Interviewer: The target is the nucleotidyltransferase domain-containing protein from Bacillota, possibly just one domain of it: MVRSFAEAAAVIRTTVMDKYPQVSRAFIFGSFADGVQTADSDLDVLIETRVAMGLSFLSLIQDIERAAGLVVDVITTRQALELESKFGYEITKKARIVYERAED

The starting nanobody, numbered sequentially along its chain, is: QVQLVESGGGLVQAGGSLRLSCAASGSDLNFTHMGWYRQAPGKQRELVATIPLGFNIYYADSVKGRFTISRDNAKNTVYLQMNSLKPEDTAVYYCRHSTFKGGGLESYWGQGTQVTVSS

Structure prediction before any mutation:
Amino acid sequence: MVRSFAEAAAVIRTTVMDKYPQVSRAFIFGSFADGVQTADSDLDVLIETRVAMGLSFLSLIQDIERAAGLVVDVITTRQALELESKFGYEITKKARIVYERAED
Amino acid sequence: QVQLVESGGGLVQAGGSLRLSCAASGSDLNFTHMGWYRQAPGKQRELVATIPLGFNIYYADSVKGRFTISRDNAKNTVYLQMNSLKPEDTAVYYCRHSTFKGGGLESYWGQGTQVTVSS
């Protein structure tokens, strides 16, 4: 079970690198990004996509949950902007990058 | 202070249908993710269906075409219509919703409702 930012970052990088080419960048937000996570914390993941995830979105969540051993919430940058607009939350500003896909 | 209560489970013959409900109560019911998980005996809990932000509904491959997730925001209720049920669908079904709390997403879970599909 993942317990630290570094462990969470490694799981996310491994999961997205070769399986999810739709993902251009990945970030952690919430308690893991703030260093205040507990044993009961979810892992909050923000992804930027170059194309729509389509059917791969659920499989991405499942893959990260299996590897991390805890509940994972994944949202896209577009979804995060909508949440910020509707509810005034600060997601994108506080998110910490953990993966950026290299250009080919 | 969020409470989720599932209902609608039970015993049904293969090929039958059930409709599960998840009623949310409490303060601050601004959910960003709403959905259903299930856990069969001796198996890992699996995500069945989810409504992130209400536009991108996703289903596990094992239930696609047979299950339909929907929501009624006025009632703070999420439904799972389960058709063409198979013995493999036998599990405890949990609703799970998440909302923002403390700068991140926090999960709320119901206690579960048993679905048993007999042959």
């Amino acid at each position: 079970m993942v317990r630290s930012f570094a462990e969470a970052a490694a799981v996310i990088r491994t999961t997205v690198m070769d399986k999810y080419p739709q993902v251009s960048r990945a970030f952690i937000f919430g308690s893991f990004a703030d260093g205040v996570q507990t044993a009961d914390s979810d892992l909050d993941v923000l992804i930027e996509t170059r194309v729509a995830m389509g059917l791969s979105f659920l499989s991405l969540i499942q893959d990260i949950e299996r590897a991390a051993g805890l509940v994972v919430d994944v949202i896209t940058t577009r979804q995060a902007l909508e949440l910020e607009s509707k509810f005034g939350y600060e997601i994108t500003k506080k998110a910490r990058i953990v993966y950026e896909r290299a250009e080919d | 202070q969020v409470q989720l209560v599932e209902s609608g489970g039970g015993l049904v013959q293969a090929g039958g249908s059930l409709r599960l409900s998840c009623a949310a109560s409490g303060s601050d019911l601004n959910f960003t993710h709403m959905g259903w998980y299930r856990q069969a005996p001796g198996k890992q809990r699996e995500l069945v269906a989810t409504i992130p932000l209400g536009f991108n509904i996703y289903y596990a491959d094992s239930v696609k075409g047979r299950f339909t997730i929907s929501r009624d925001n006025a009632k703070n209720t999420v439904y799972l219509q389960m058709n063409s049920l198979k013995p493999e669908d036998t599990a405890v079904y949990y609703c799970r919703h998440s909302t923002f709390k403390g700068g991140g997403l926090e999960s709320y879970w119901g206690q579960g409702t048993q679905v048993t599909v007999s042959s």

Designer: All structures and outcomes here are model-based predictions, and none has been tested experimentally.

Interviewer: The first round combines N56S and Y58H in CDR2 with S107T in CDR3. What do the original residues touch?

Designer: Y58 rests against the target's F57 and L58, S107 hydrogen-bonds to its D42, and N56 has no stable partner. The trio is predicted to be very harmful, leaving no reliable binding pose. Histidine may cover that hydrophobic patch poorly, but no single swap can be blamed. The starting sequence remains the working design.

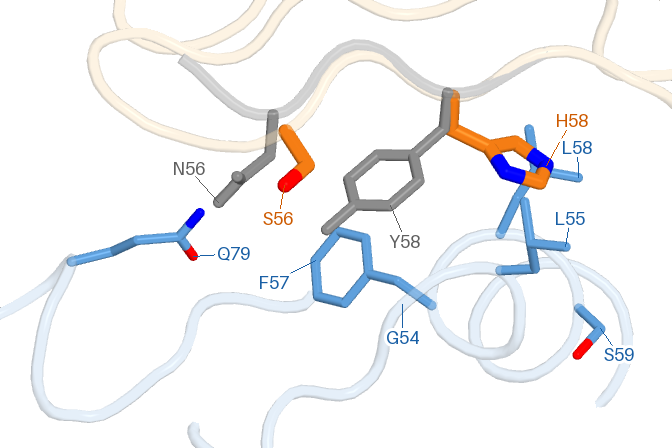
Y58H and N56S laid onto the earlier design's pose near target F57, L58 and Q79, with old side chains gray, new ones orange and target residues blue. Here and below, any dashes link polar atoms that lie close in one sampled model; the text goes by what most predictions agree on, which may be fewer bonds.

Interviewer: What about S107W alone, replacing that hydrogen bond donor to target D42?

Designer: It is a large predicted loss and is dropped. The complex again has no dependable pose, so I can only infer that tryptophan is too bulky here.

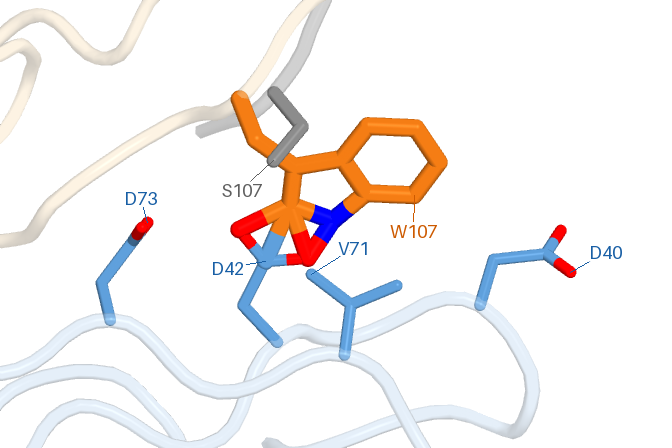
S107W beside target D40, D42, V71 and D73.

Interviewer: Next is P52I in CDR2, where the proline only grazes target Q79.

Designer: This is predicted to bind much more tightly and becomes the working design. Isoleucine reaches the target's F57, probably burying more hydrophobic surface. Elsewhere, binder H33 meets target D73, and binder Q44 hydrogen-bonds to the backbone of target E65.

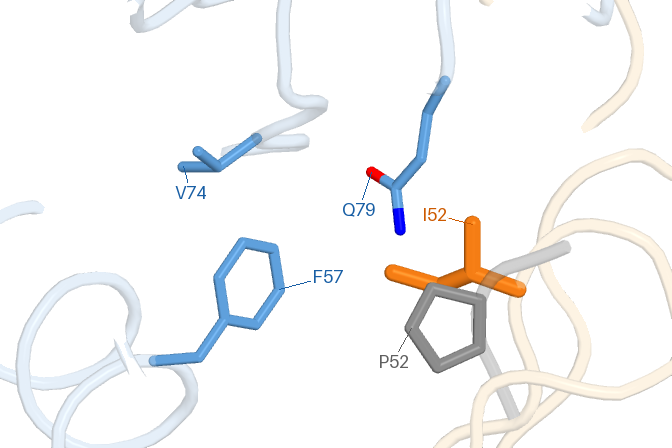
P52I with target F57, V74 and Q79.

Interviewer: G103 in CDR3 makes a backbone-to-backbone hydrogen bond with target G30. How does G103T fare?

Designer: It scores level with the working design, so glycine stays. Threonine preserves that bond, adds another to target D34 and touches target K94, yet the extra contacts bring no predicted benefit.

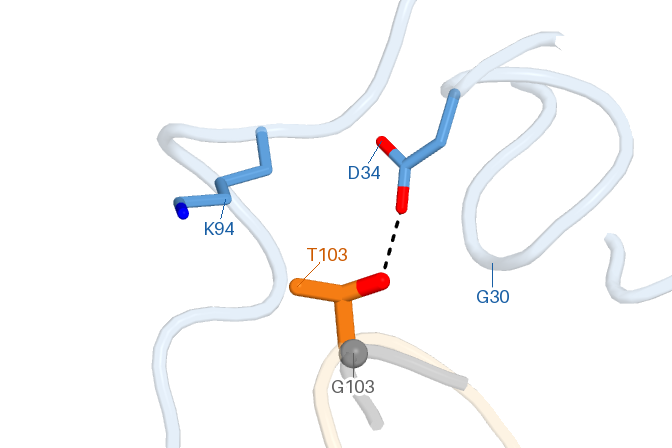
G103T with target G30, D34 and K94.

Interviewer: And L105F? That CDR3 leucine lies against target F29, D44 and D73, with a backbone hydrogen bond to D44.

Designer: It is a large predicted gain, and is carried forward. Phenylalanine retains those contacts and extends to target I75, suggesting that the larger ring fills the site better. Binder F31 also picks up target K86 and F87, and binder R96 meets V71, while binder T32 and F55 lose their contacts with target L83 and E82.

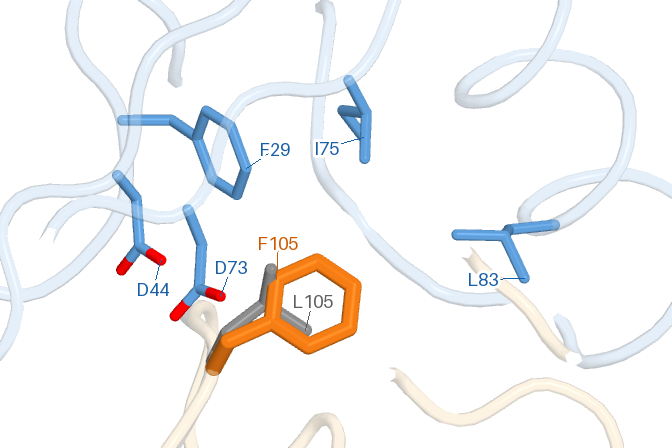
L105F among target F29, D44, D73, I75 and L83.

Interviewer: Now H33N in CDR1 comes with N56D and S107G. What is there beforehand?

Designer: H33 leans on target D73, N56 now hydrogen-bonds to target Q79, and S107 bonds to target D42 through both backbone and side chain. The combination is a better predicted binder and becomes the working design. N33 hydrogen-bonds to D73, and D56 keeps Q79 while adding a salt bridge to target R78. G107 hardly reaches D42. Binder I52 and Y58 also gain contact with Q79, and binder K64 with target L55. Better polar pairing may explain the result, though the credit belongs to the set.

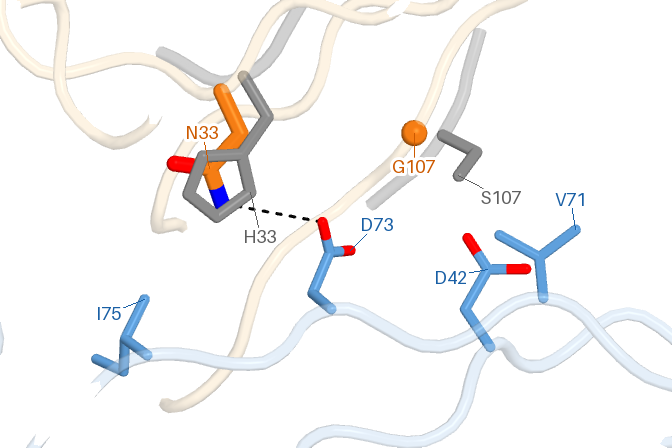
H33N and S107G near target D42, V71, D73 and I75.

Interviewer: What does L53I do in CDR2, where leucine touches target Q79 and L83?

Designer: It is predicted to be harmless but no help, so leucine stays. Isoleucine holds both contacts and adds target E82. These similarly sized hydrophobic side chains seem interchangeable here.

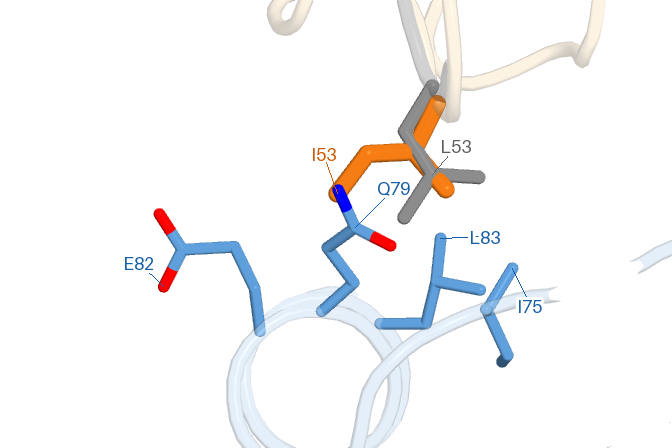
L53I with target I75, Q79, E82 and L83.

Interviewer: S98 in CDR3 hydrogen-bonds to target D73. What happens with S98D?

Designer: The variant is predicted to bind more weakly and is set aside. Its new carboxylate sits near the target's D42 and D73, so charge repulsion is the likely cause. Binder N33 loses its hydrogen bond to D73, R96 loses its salt bridge there, and F100 lets go of target F29.

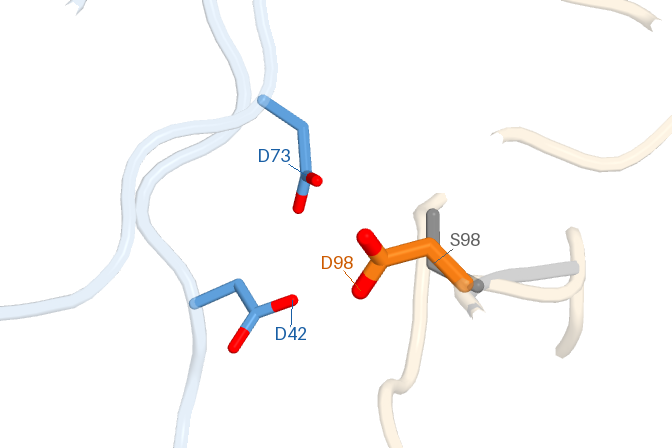
S98D next to target D42 and D73.

Interviewer: Then comes N33E, at the asparagine that hydrogen-bonds to target D73.

Designer: That scores far below the working design, so asparagine stays. No trustworthy pose emerges, but a longer, negatively charged side chain would plausibly be repelled by D73.

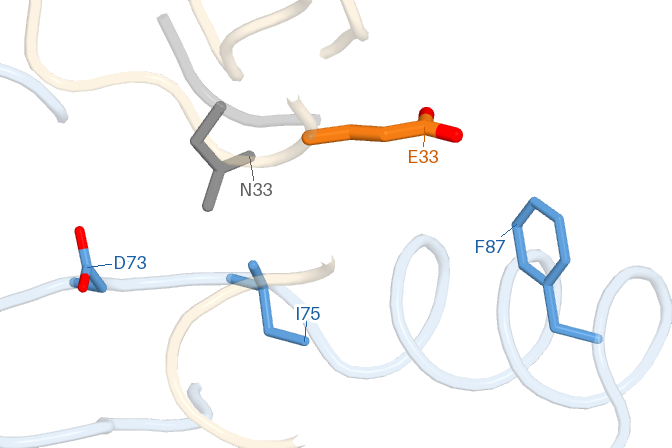
N33E near target D73, I75 and F87.

Interviewer: How about R96V? This CDR3 arginine forms salt bridges with target D42 and D73 and lies against V71.

Designer: It is predicted to be very harmful and is discarded. Valine finds no lasting partner, and the binder's N33 and F100 again lose target D73 and F29. New contacts with target L55, Q62 and R66 do not compensate. The acidic patch probably needs arginine's reach and positive charge.

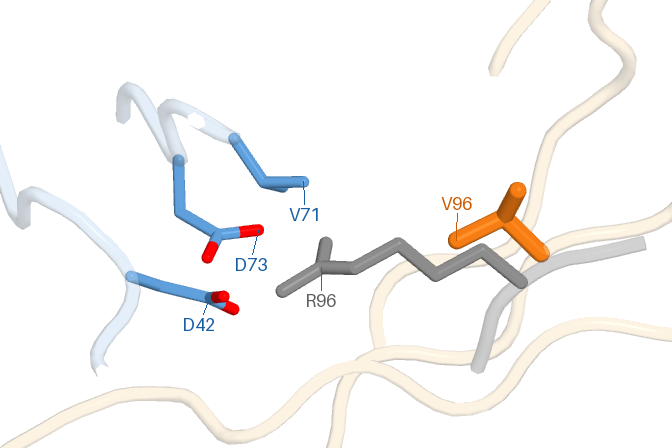
R96V with target D42, V71 and D73.

Interviewer: This round joins T50Y and I52Y in CDR2 with G103L. Beforehand, T50 touches target L58, I52 touches F57 and Q79, and G103 has its backbone bond to G30.

Designer: The result is a much poorer predicted binder, and none of it is kept. Y50 meets target I61 instead. Y52 retains its partners, adds target I75 and hydrogen-bonds to the backbone of T76. L103 loses the G30 bond and only brushes its surroundings. Binder D56 and Y58 lose their bonds to target Q79, and binder L53 leaves L83. The added bulk may displace the loops, but the three effects cannot be separated.

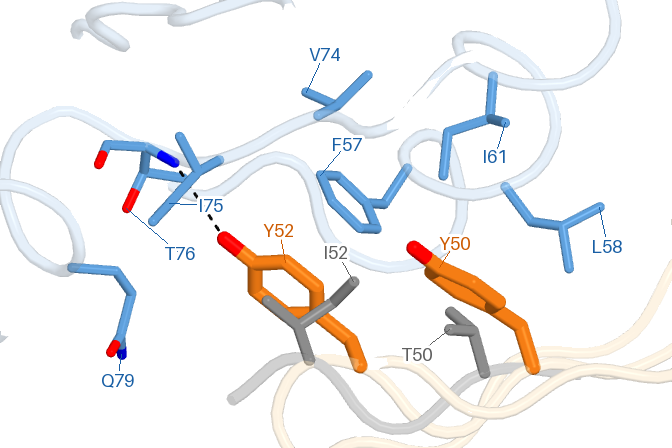
I52Y and T50Y near target F57, L58, I61, I75, T76 and Q79.

Interviewer: D56 has a salt bridge to target R78 and a hydrogen bond to Q79. What about D56E?

Designer: It is predicted to be neutral, and aspartate stays. Glutamate keeps the Q79 bond but loses the salt bridge, while binder I52 and Y58 lose contact with Q79. That suggests the bridge is dispensable.

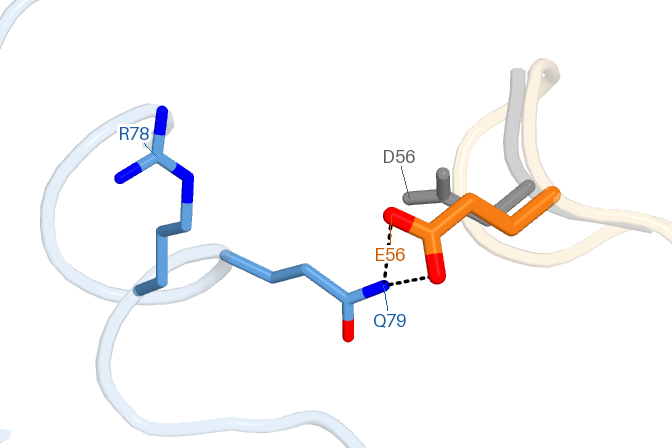
D56E beside target R78 and Q79.

Interviewer: And F31D in CDR1, where the ring sits against target L83, K86 and F87?

Designer: Predicted binding is about unchanged, so phenylalanine stays. Aspartate gives up L83, still touches F87 and forms a salt bridge with K86. The charge pair may offset the lost hydrophobic contact.

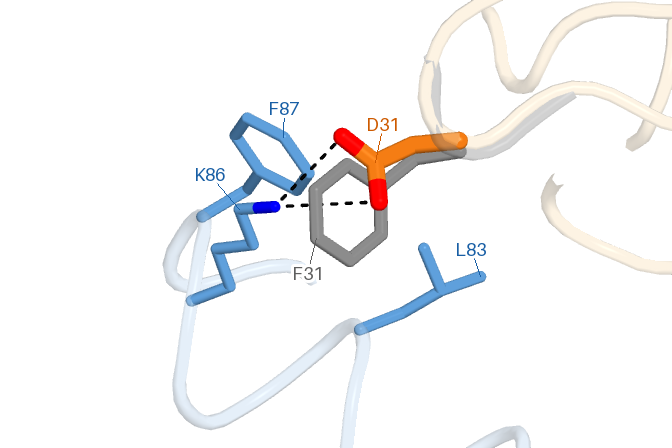
F31D with target L83, K86 and F87.

Interviewer: Next are D56Y, Y58F and F105Q together. What do they replace?

Designer: D56 pairs with target R78 and Q79, and Y58 covers F57 and L58 while bonding to Q79. F105 contacts target F29, D44, D73, I75 and, by now, L83. The set is a large predicted loss and is dropped. Y56 only skims Q79 and E82, and F58 keeps its hydrophobic contacts without the hydrogen bond. Q105 gains a side-chain bond to D44 but loses F29, I75 and L83, and binder N33 loses D73. Giving up the hydrophobic contacts at 105 may matter, though this round does not isolate that.

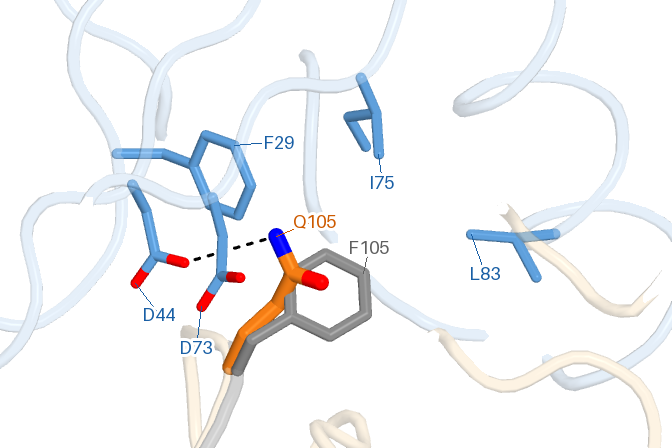
F105Q among target F29, D44, D73, I75 and L83.

Interviewer: What about N33D, changing the amide that bonds to target D73 into an acid?

Designer: It scores below the working design and is not kept. D33 puts a negative charge beside D73, and binder F31 loses target L83, K86 and F87. Since aspartate is about asparagine's size, repulsion is the likely reason, which also fits N33E.

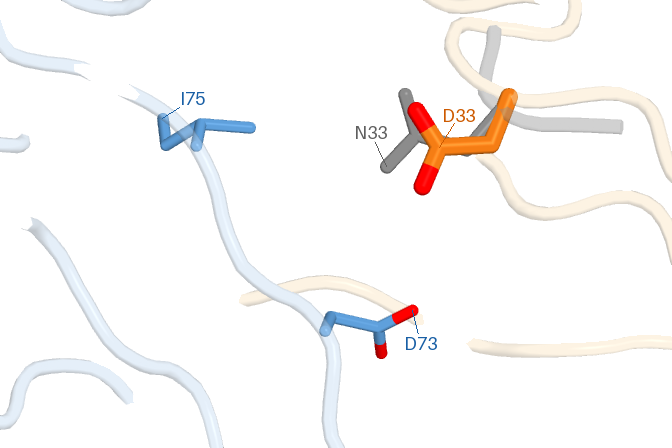
N33D near target D73 and I75.

Interviewer: Another round combines Y58M, R96K and F105P. Y58 touches target F57, L58 and Q79, R96 bridges D42 and D73, and F105 sits among F29, I75 and L83 with its backbone bonded to D44.

Designer: This is predicted to bind far more weakly and is discarded. There is no credible pose to inspect. Proline cannot donate a backbone hydrogen bond, lysine is shorter than arginine, and methionine has no ring, so any of them could contribute.

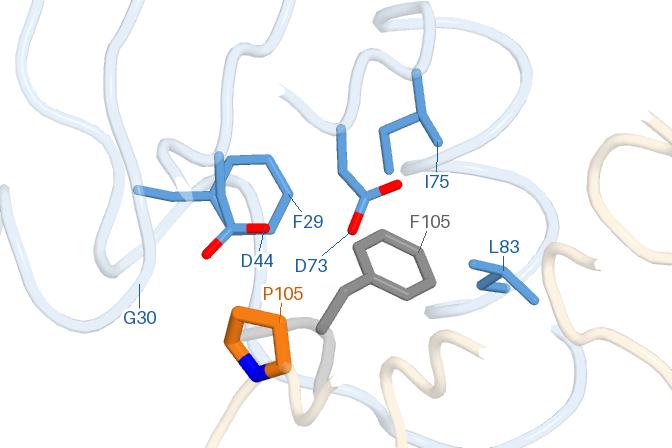
F105P near target F29, G30, D44, D73, I75 and L83.

Interviewer: F100 in CDR3 nestles against target F29, Y89 and I91. How does F100Y do?

Designer: It scores about the same, and phenylalanine stays. Tyrosine keeps all three contacts, so the ring appears to do the work and the hydroxyl is simply tolerated.

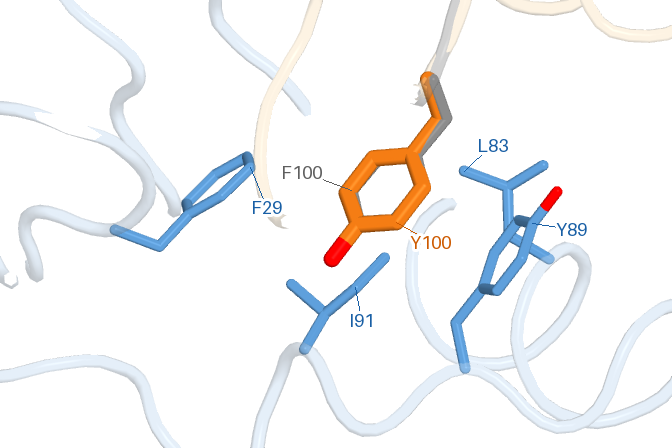
F100Y with target F29, L83, Y89 and I91.

Interviewer: Which design comes out best overall?

Designer: The one carrying H33N, P52I, N56D, L105F and S107G. It has a confidently modelled interface and is predicted to bind much more tightly than the start: QVQLVESGGGLVQAGGSLRLSCAASGSDLNFTNMGWYRQAPGKQRELVATIILGFDIYYADSVKGRFTISRDNAKNTVYLQMNSLKPEDTAVYYCRHSTFKGGGFEGYWGQGTQVTVSS

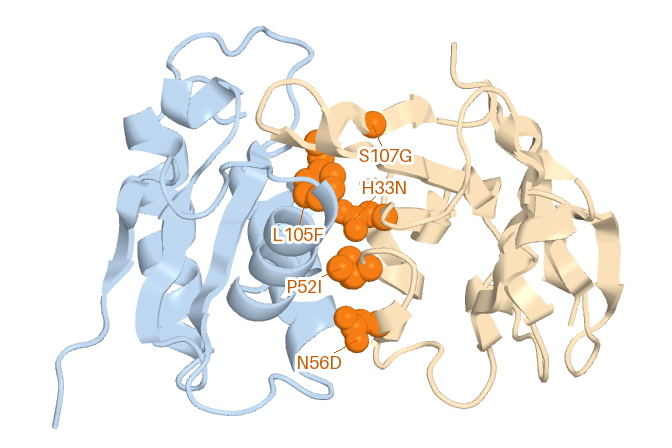
The whole final complex, with the target pale blue, the binder pale orange and side chains that differ from the start as orange spheres.

Interviewer: So what does this target want from a binder?

Designer: The predictions favor hydrophobic contacts around a carefully matched acidic patch. The clearest single gains are isoleucine at binder position 52, against target F57, and phenylalanine at 105, against target F29 and I75. Aromatic rings at binder 58 and 100 cover further hydrophobic surface, and framework Y37 and L47 rest on the target helix bearing L58, I61 and E65.

For the target's D42 and D73, the predictions favor arginine at binder 96, supported by small, neutral hydrogen-bonding residues at 33 and 98. There is more latitude at binder 31, 53, 56, 100 and 103, where certain single swaps change little. They argue against acids at 33 or 98, removing the charge at 96, and a bulky residue at 107. Less certainly, since the evidence comes from combined swaps, they disfavor glutamine or proline at 105 and paired tyrosines at 50 and 52.